The target was the antibiotic biosynthesis monooxygenase from Acetobacteraceae.

Target sequence: MMSEPVYLTAIIEVAPQHADQADRAMQDCIAHSRKEKACQRYFIYRDLEKPGRFVANEIWASSEGLDAHSASPHFQALIATLKTLSAKIEIMKVSPIEPQA

Starting nanobody, numbered sequentially along the chain: QVQLQESGGGSVQPGGSLTLSCAASGYTVNTYAMGWFRQAPGKENEGVAAIAAGSDYTTYADSVKGRFTISRDNAKDTVYLRMNSLKPEDTAIYYCASAKVNLRAGRIDYYWGQGTQVTVSS

The two are predicted to dock like this:
């Protein structure tokens, strides 16, 4: 009946000397992604113990919303930048663990 | 199936220019981010330049900014790297690469060409 939200976690690693550049590119992508109608959550965190390691947590209202995000100019610009920085990226589709009612 | 083939490598003297080409088959070069990487002898693979899918957004490694230009010809499904003011430290095998980000599947599919040698020496 209703679309199910899609949950993503990503781990992104660049060499420490590239951390500031990756951070700046992520800031632009975060700002634009949060304006997408289907975006329910979009945060990217810095690993405080490993410079250049980042963790993204995302919630999209539907698979169609995620498809639109994947095609967006801001996402594609981030991917291009991360590629130039030789980033390692791991993407995980996840589901929340809920407490018992 | 995505296939990438580089060409245009060769030997030049310092200060010279070369243009590398990357012909893609199995998809349109405008669909996914395309990039150039290089590996110098005894060094790790280094990202050089990338161009975003669906736009003219480009990004460069600091070591090549102002000297190298990445571009895309959608009609020929080809990405180019124009290299000017070449230096001996630009000597490397240059690889064209693509990353197909499939967020629905939770994976990234990487495709690499076989590489083309660029040598800058007197």
């Amino acid at each position: 009946m209703m679309s199910e939200p899609v949950y993503l976690t990503a781990i992104i690693e660049v060499a420490p000397q590239h951390a500031d550049q990756a951070d700046r590119a992520m800031q632009d992508c975060i700002a634009h992604s949060r304006k997408e109608k289907a975006c329910q959550r979009y945060f990217i965190y810095r690993d405080l113990e490993k410079p250049g390691r980042f963790v993204a947590n995302e919630i999209w209202a539907s698979s169609e919303g995620l498809d639109a995000h994947s095609a967006s100019p801001h996402f594609q610009a981030l991917i291009a930048t991360l590629k130039t920085l030789s980033a390692k990226i791991e993407i995980m589709k996840v589901s929340p663990i809920e407490p018992q009612a | 199936q995505v296939q990438l083939q580089e060409s245009g490598g060769g030997s030049v003297q310092p200060g010279g220019s070369l243009t590398l080409s990357c012909a893609a088959s199995g998809y349109t070069v405008n669909t996914y981010a395309m990039g150039w990487f290089r590996q110098a002898p005894g060094k790790e693979n280094e990202g050089v330049a990338a161009i975003a899918a669906g736009s003219d957004y480009t990004t460069y490694a600091d070591s090549v900014k102002g000297r190298f230009t990445i571009s895309r010809d959608n009609a020929k499904d080809t990405v180019y790297l124009r290299m000017n003011s070449l230096k001996p430290e630009d000597t490397a095998i240059y690889y064209c690469a693509s990353a197909k980000v499939n967020l629905r599947a939770g994976r990234i599919d990487y495709y690499w060409g076989q590489g083309t040698q660029v040598t800058v020496s007197s």

All structures and binding effects here came from computation, not measurement.

The first design carried G35Q in CDR1, where the binder's Gly35 only grazed the target's Lys83. Predicted affinity stayed about the same, so the starting nanobody remained the incumbent. Gln35 packed against Lys83 while the binder's Phe37 stopped doing so, which probably amounted to an even trade.

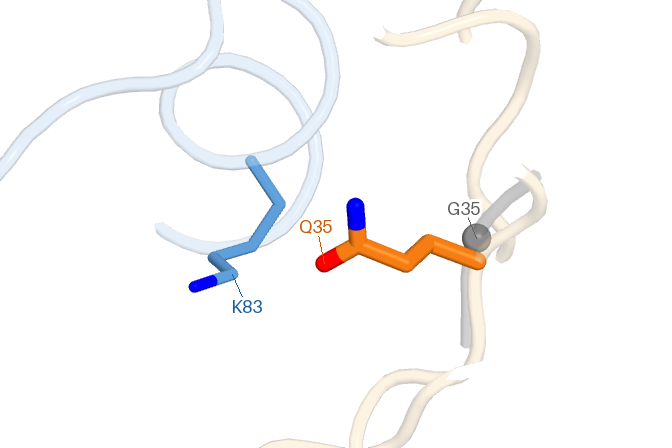
G35Q beside the target's Lys83, with the old side chain gray, the new one orange and target residues blue. Here and below, any dashes link polar atoms that lie close in one sampled model; the text goes by what most predictions agree on, which may be fewer bonds.

R104H replaced a CDR3 arginine that lay against the target's Ser63, formed a salt bridge with Asp67 and hydrogen-bonded through its backbone to Lys93. The prediction was affinity-neutral, and the substitution was not kept. His104 contacted the target's Ser63 and Leu66 and hydrogen-bonded to Asp67, while the binder's Ile108 left the target's Ile91. The salt bridge was apparently replaceable.

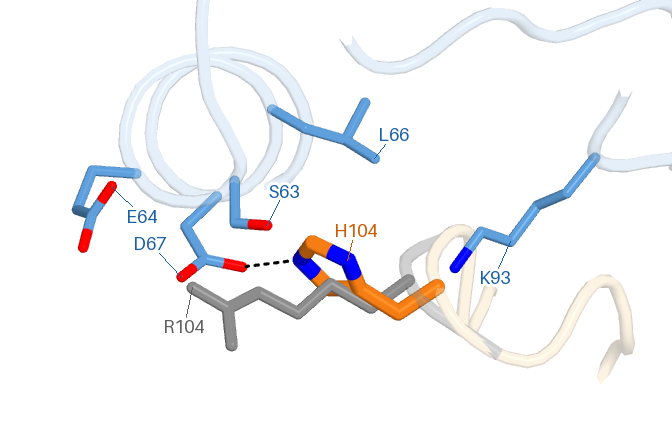
R104H with the target's Ser63, Leu66, Asp67 and Lys93.

G106Q altered a CDR3 glycine that brushed the target's Ile91 and Lys93. Predicted binding was worse than the incumbent's, and the design was dropped. No reliable bound arrangement emerged, so contacts could not explain the result, though a longer side chain may have disturbed the loop.

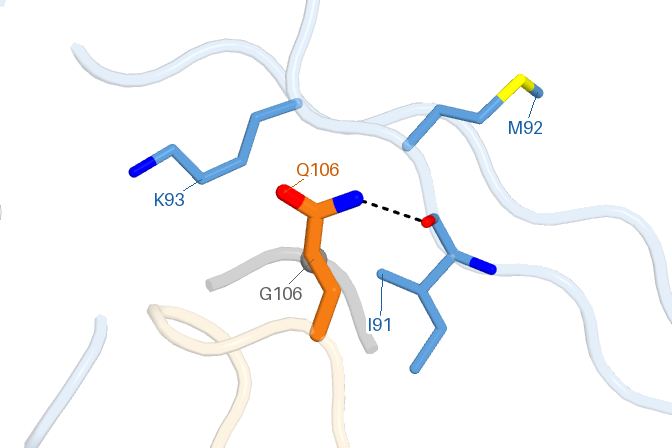
G106Q near the target's Ile91, Met92 and Lys93.

A33I changed a CDR1 alanine that scarcely reached the target's helical residues Gln76, Ile79, Ala80 and Lys83. Carrying it, the binder improved in predicted binding and became the incumbent. Ile33 packed against the target's Gln76, Ile79 and Ala80. The larger hydrophobic side chain probably filled spare room along the helix, outweighing a lost hydrogen bond between the backbone of the binder's Ala50 and the target's Thr84.

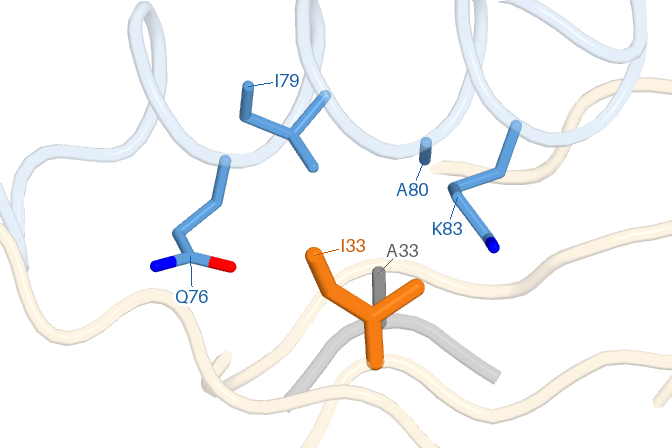
A33I with the target's Gln76, Ile79, Ala80 and Lys83.

Next came A50N, at a CDR2 alanine resting on the target's Ala80. Per the model, it probably boosted affinity by a large margin, and it was carried forward. Asn50 kept that contact, packed against the target's Lys83 and hydrogen-bonded to both Lys83 and Thr84. The binder's Ala97 backbone and Ala99 also engaged that lysine. A short amide can donate and accept hydrogen bonds, which likely suited this polar end of the helix.

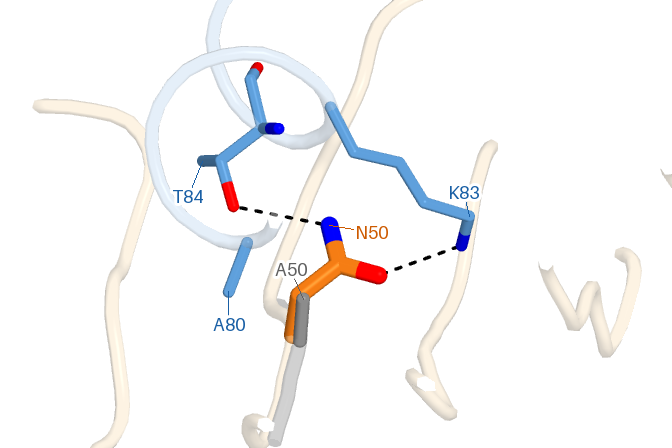
A50N with the target's Ala80, Lys83 and Thr84.

L103R replaced a CDR3 leucine nestled against the target's Leu66, Ser70 and Phe75. With it, the binder was predicted to bind far more loosely, so the leucine stayed. Arg103 kept those neighbors and added a salt bridge to the target's Glu58, while the binder's Arg104 left the target's Ser63. Stripping water from a charge in such a hydrophobic spot probably cost more than the salt bridge repaid.

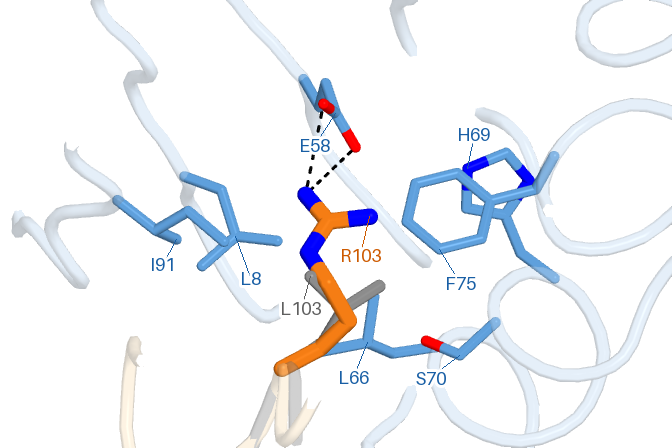
L103R among the target's Glu58, Leu66, Ser70 and Phe75.

N50A/Y57S/V101I changed the binder's Asn50, hydrogen-bonded to the target's Lys83 and Thr84; Tyr57, which lay on the target's Ala77 and hydrogen-bonded to Thr81; and Val101, against the target's Phe75 and Ile79. Predicted affinity fell sharply, and the design was discarded. Ala50 retained only the target's Ala80, Ser57 hardly reached Ala77, and Ile101 matched the valine's contacts. Undoing A50N likely contributed, and new hydrogen bonds from the binder's Ala53 and Thr59 did not compensate.

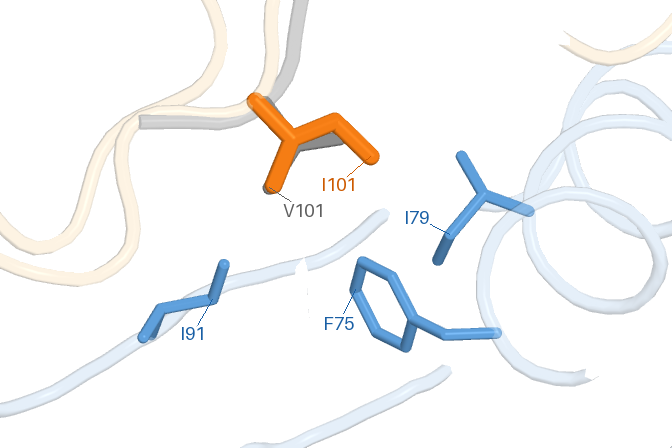
V101I with the target's Phe75, Ile79 and Ile91.

Y57L/T59R/R104N replaced the binder's Tyr57, on the target's Ala77 and Thr81; Thr59, hydrogen-bonded to the target's Ala80 backbone and Thr84; and Arg104, paired with the target's Asp67. The prediction was strongly affinity-reducing, and the incumbent stood. The complex could not be modelled with confidence. Disturbing polar contacts in CDR2 and CDR3 together may have been too much, but no single substitution could be blamed.

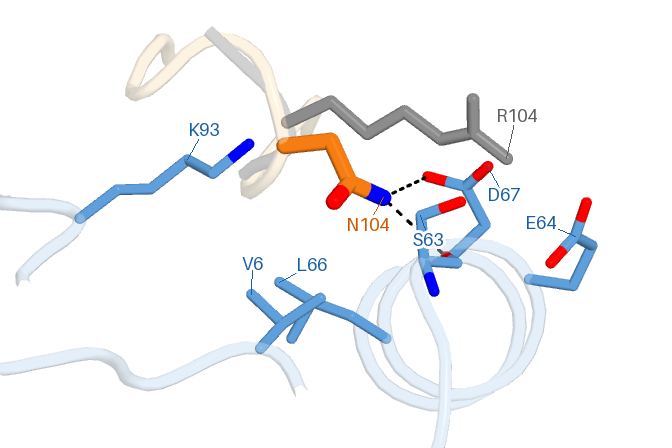
R104N near the target's Ser63, Leu66, Asp67 and Lys93.

I33F/N50F/L103Y put aromatic rings in place of the binder's Ile33, on the target's Ile79 and Ala80; Asn50, at the target's Lys83 and Thr84; and Leu103, on the target's Leu66, Ser70 and Phe75. Computed binding was far worse than the incumbent's, and none was kept. The binder shifted on the target: Phe33 met only Gln76, Phe50 only Ala80, and Tyr103 left Phe75 while hydrogen-bonding to Ser70. Despite new CDR3 contacts, the rings together seemed too bulky for the earlier fit.

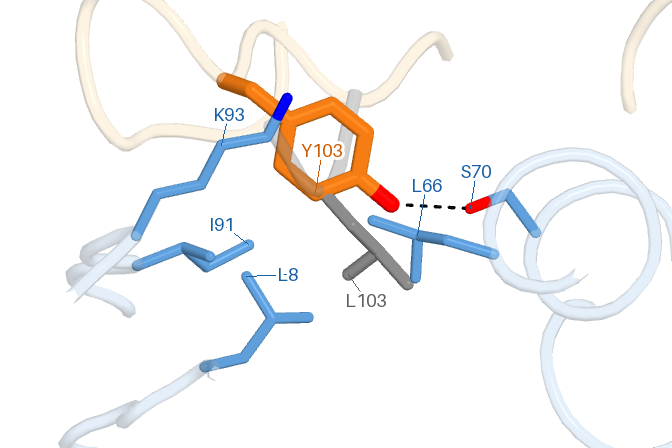
L103Y with the target's Leu66, Ser70, Ile91 and Lys93, the old binder overlaid on the new pose.

N50S/Y57M/G106R again altered the binder's Asn50 and Tyr57, hydrogen-bonded to the target's helix, along with Gly106, which skimmed the target's Ile91. Carrying these, the binder was severely impaired in predicted binding and was set aside. Ser50 barely reached the target's Ala80 and Thr84, Met57 kept Ala77 without bonding to Thr81, and Arg106 lay against Ile91 and Met92. The lost hydrogen bonds, including one from the binder's Arg104 backbone to the target's Lys93, plausibly outweighed the added packing.

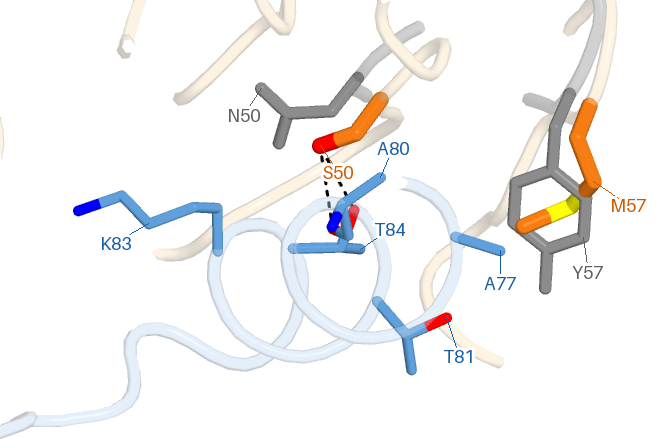
N50S and Y57M with the target's Ala77, Ala80, Thr81 and Thr84.

R104I/G106A/Y110E changed the binder's Arg104, paired with the target's Asp67; Gly106, just touching the target's Ile91; and Tyr110, which had no consistent partner. Per the model, the combination probably raised affinity, and it became the incumbent. Ile104 gave up the salt bridge but packed against the target's Ser63 and Leu66 and kept the backbone bond to Lys93. Ala106 settled against the target's Ile91 and Lys93. Glu110 formed a salt bridge with the target's Lys83, which lost its hydrogen bonds to the binder's Asn50 and Ala97. Both the nonpolar packing and the charge pairing may have helped, but their shares could not be separated.

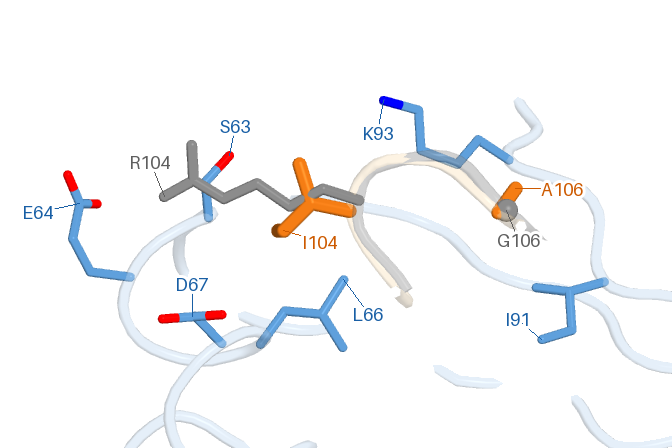
R104I and G106A with the target's Ser63, Leu66, Asp67, Ile91 and Lys93.

A52N/Y57G/L103W replaced the binder's Ala52, on the target's Gln76; Tyr57, on the target's Ala77 and Thr81; and Leu103, among the target's Leu8, Leu66, Ser70, Phe75 and Ile91. This variant was predicted to bind much more loosely and was not adopted. Asn52 added the target's Pro73, and Trp103 kept the leucine's neighbors while hydrogen-bonding to Ser70 and Lys93. Gly57, however, had no lasting contact, and the binder's Gly47, Ala53 and Thr59 each lost an interaction. A weaker hold around CDR2 was one possible cause.

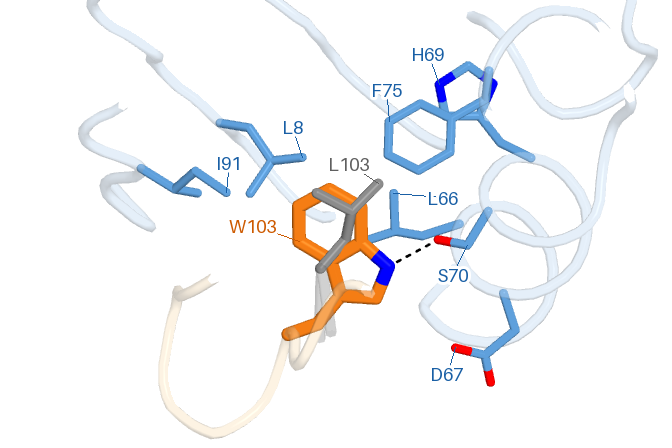
L103W among the target's Leu8, Leu66, Ser70, Phe75 and Ile91.

T59D changed a binder threonine that touched the target's Thr81 and hydrogen-bonded to the Ala80 backbone and Thr84. Predicted affinity was essentially unchanged, so the threonine stayed. Asp59 lay against the target's Thr81 and Thr84 without those bonds, while the binder's Tyr57 picked up the target's Ala80. The bonds may have been worth little, or the extra packing offset them.

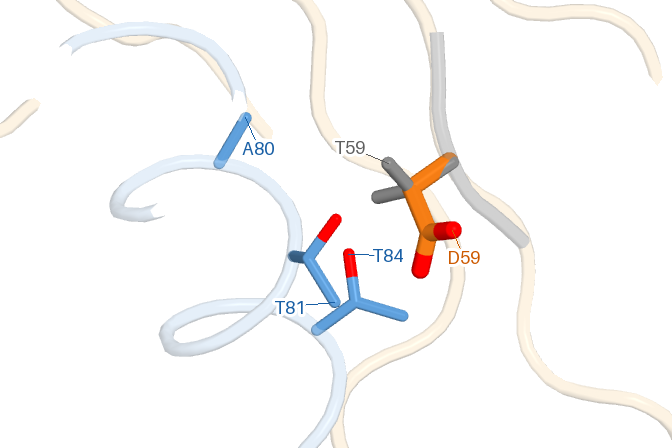
T59D with the target's Ala80, Thr81 and Thr84.

N50R replaced the binder's Asn50, which now rested on the target's Ala80 and hydrogen-bonded to Thr84. It came out as affinity-reducing in the prediction and was dropped. Arg50 spread over the target's Ala80, Lys83 and Thr84, bonding to the last through its backbone. The binder's Phe37 left Lys83, and its Thr59 lost the bond to Ala80. A long, positive side chain probably crowded its neighbors and sat poorly beside the lysine.

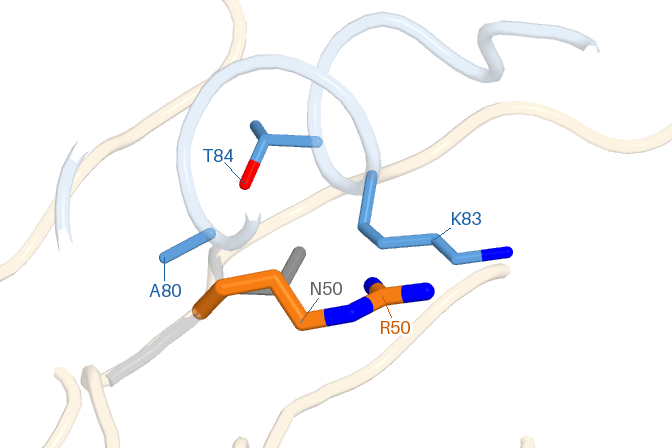
N50R with the target's Ala80, Lys83 and Thr84.

A52T altered the CDR2 alanine lying against the target's Gln76. Modelled binding was on par with the incumbent's, and the alanine was retained. Thr52 still touched Gln76, which traded the binder's Ala53 for its Ile33. The slightly larger side chain seemed merely to redistribute contacts.

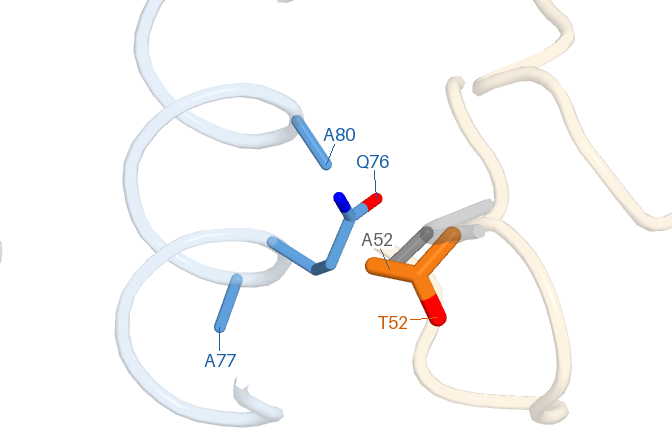
A52T with the target's Gln76, Ala77 and Ala80.

N50Q/Y57P/I108E changed the binder's Asn50, bonded to the target's Thr84; Tyr57, bonded to the target's Thr81; and Ile108, packed against the target's Ile89 and Ile91. Carrying them, the binder was greatly impaired in predicted binding, and the incumbent stood. There was no dependable model of the complex to explain why. Proline could have strained CDR2, and glutamate would be a poor partner for isoleucines.

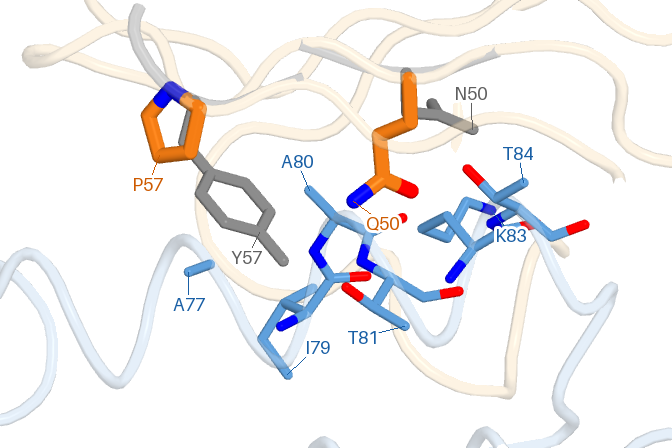
N50Q and Y57P, overlaid on the earlier design's pose, with the target's Ala77, Ala80, Thr81 and Thr84.

N50Q/I51K/Y57Q replaced the binder's Asn50 and Tyr57, with their bonds to the target's Thr84 and Thr81, plus Ile51, which grazed the target's Ala80. Per the model, this probably lowered affinity, and it was not kept. Gln50 packed against the target's Ala80, Lys83 and Thr84 without hydrogen-bonding, Lys51 found no stable partner, and Gln57 only brushed Pro73 and Ala77. Losing the bonds to both threonines likely contributed.

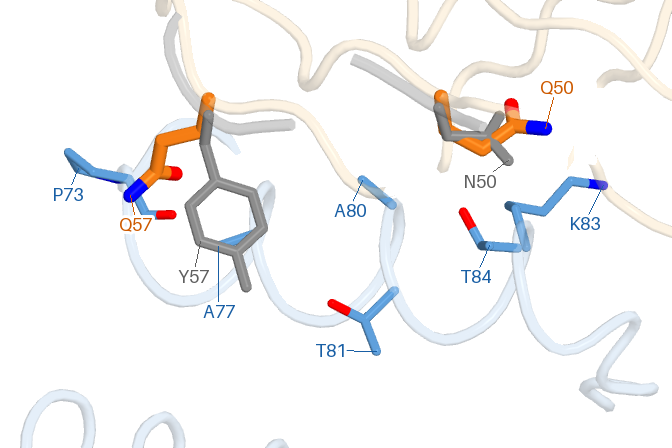
N50Q and Y57Q with the target's Pro73, Ala77, Ala80, Thr81 and Thr84.

The best design overall was A33I/A50N/R104I/G106A/Y110E, with a confidently modelled interface and far better predicted binding than the start.

Final sequence: QVQLQESGGGSVQPGGSLTLSCAASGYTVNTYIMGWFRQAPGKENEGVANIAAGSDYTTYADSVKGRFTISRDNAKDTVYLRMNSLKPEDTAIYYCASAKVNLIAARIDEYWGQGTQVTVSS

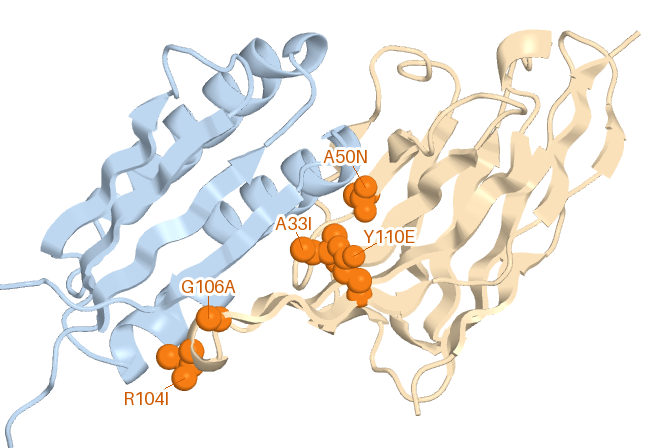
The final complex, with the target pale blue, the binder pale orange and the substituted side chains as orange spheres.

Along the target's helix from Phe75 to Thr84, the predictions favored isoleucine at binder position 33, covering Ile79 and Ala80, and a short amide, asparagine, at binder position 50, reaching Thr84. Every design lacking the binder's Tyr57 fared worse, although it was never changed alone. Binder positions 52 and 59 tolerated other small side chains.

On the target's hydrophobic patch of Leu8, Leu66, Phe75, Ile79, Ile89 and Ile91, the predictions favored keeping the binder's aliphatic Val101, Leu103 and Ile108. The binder's Ile104, small Ala106 and acidic Glu110, the last facing the target's Lys83, were favored as a set, and a salt bridge to the target's Asp67 appeared dispensable. The changes to avoid, by these predictions, were arginine at binder positions 50 or 103, glutamine at 106, and aromatic rings at 33, 50 and 103 together.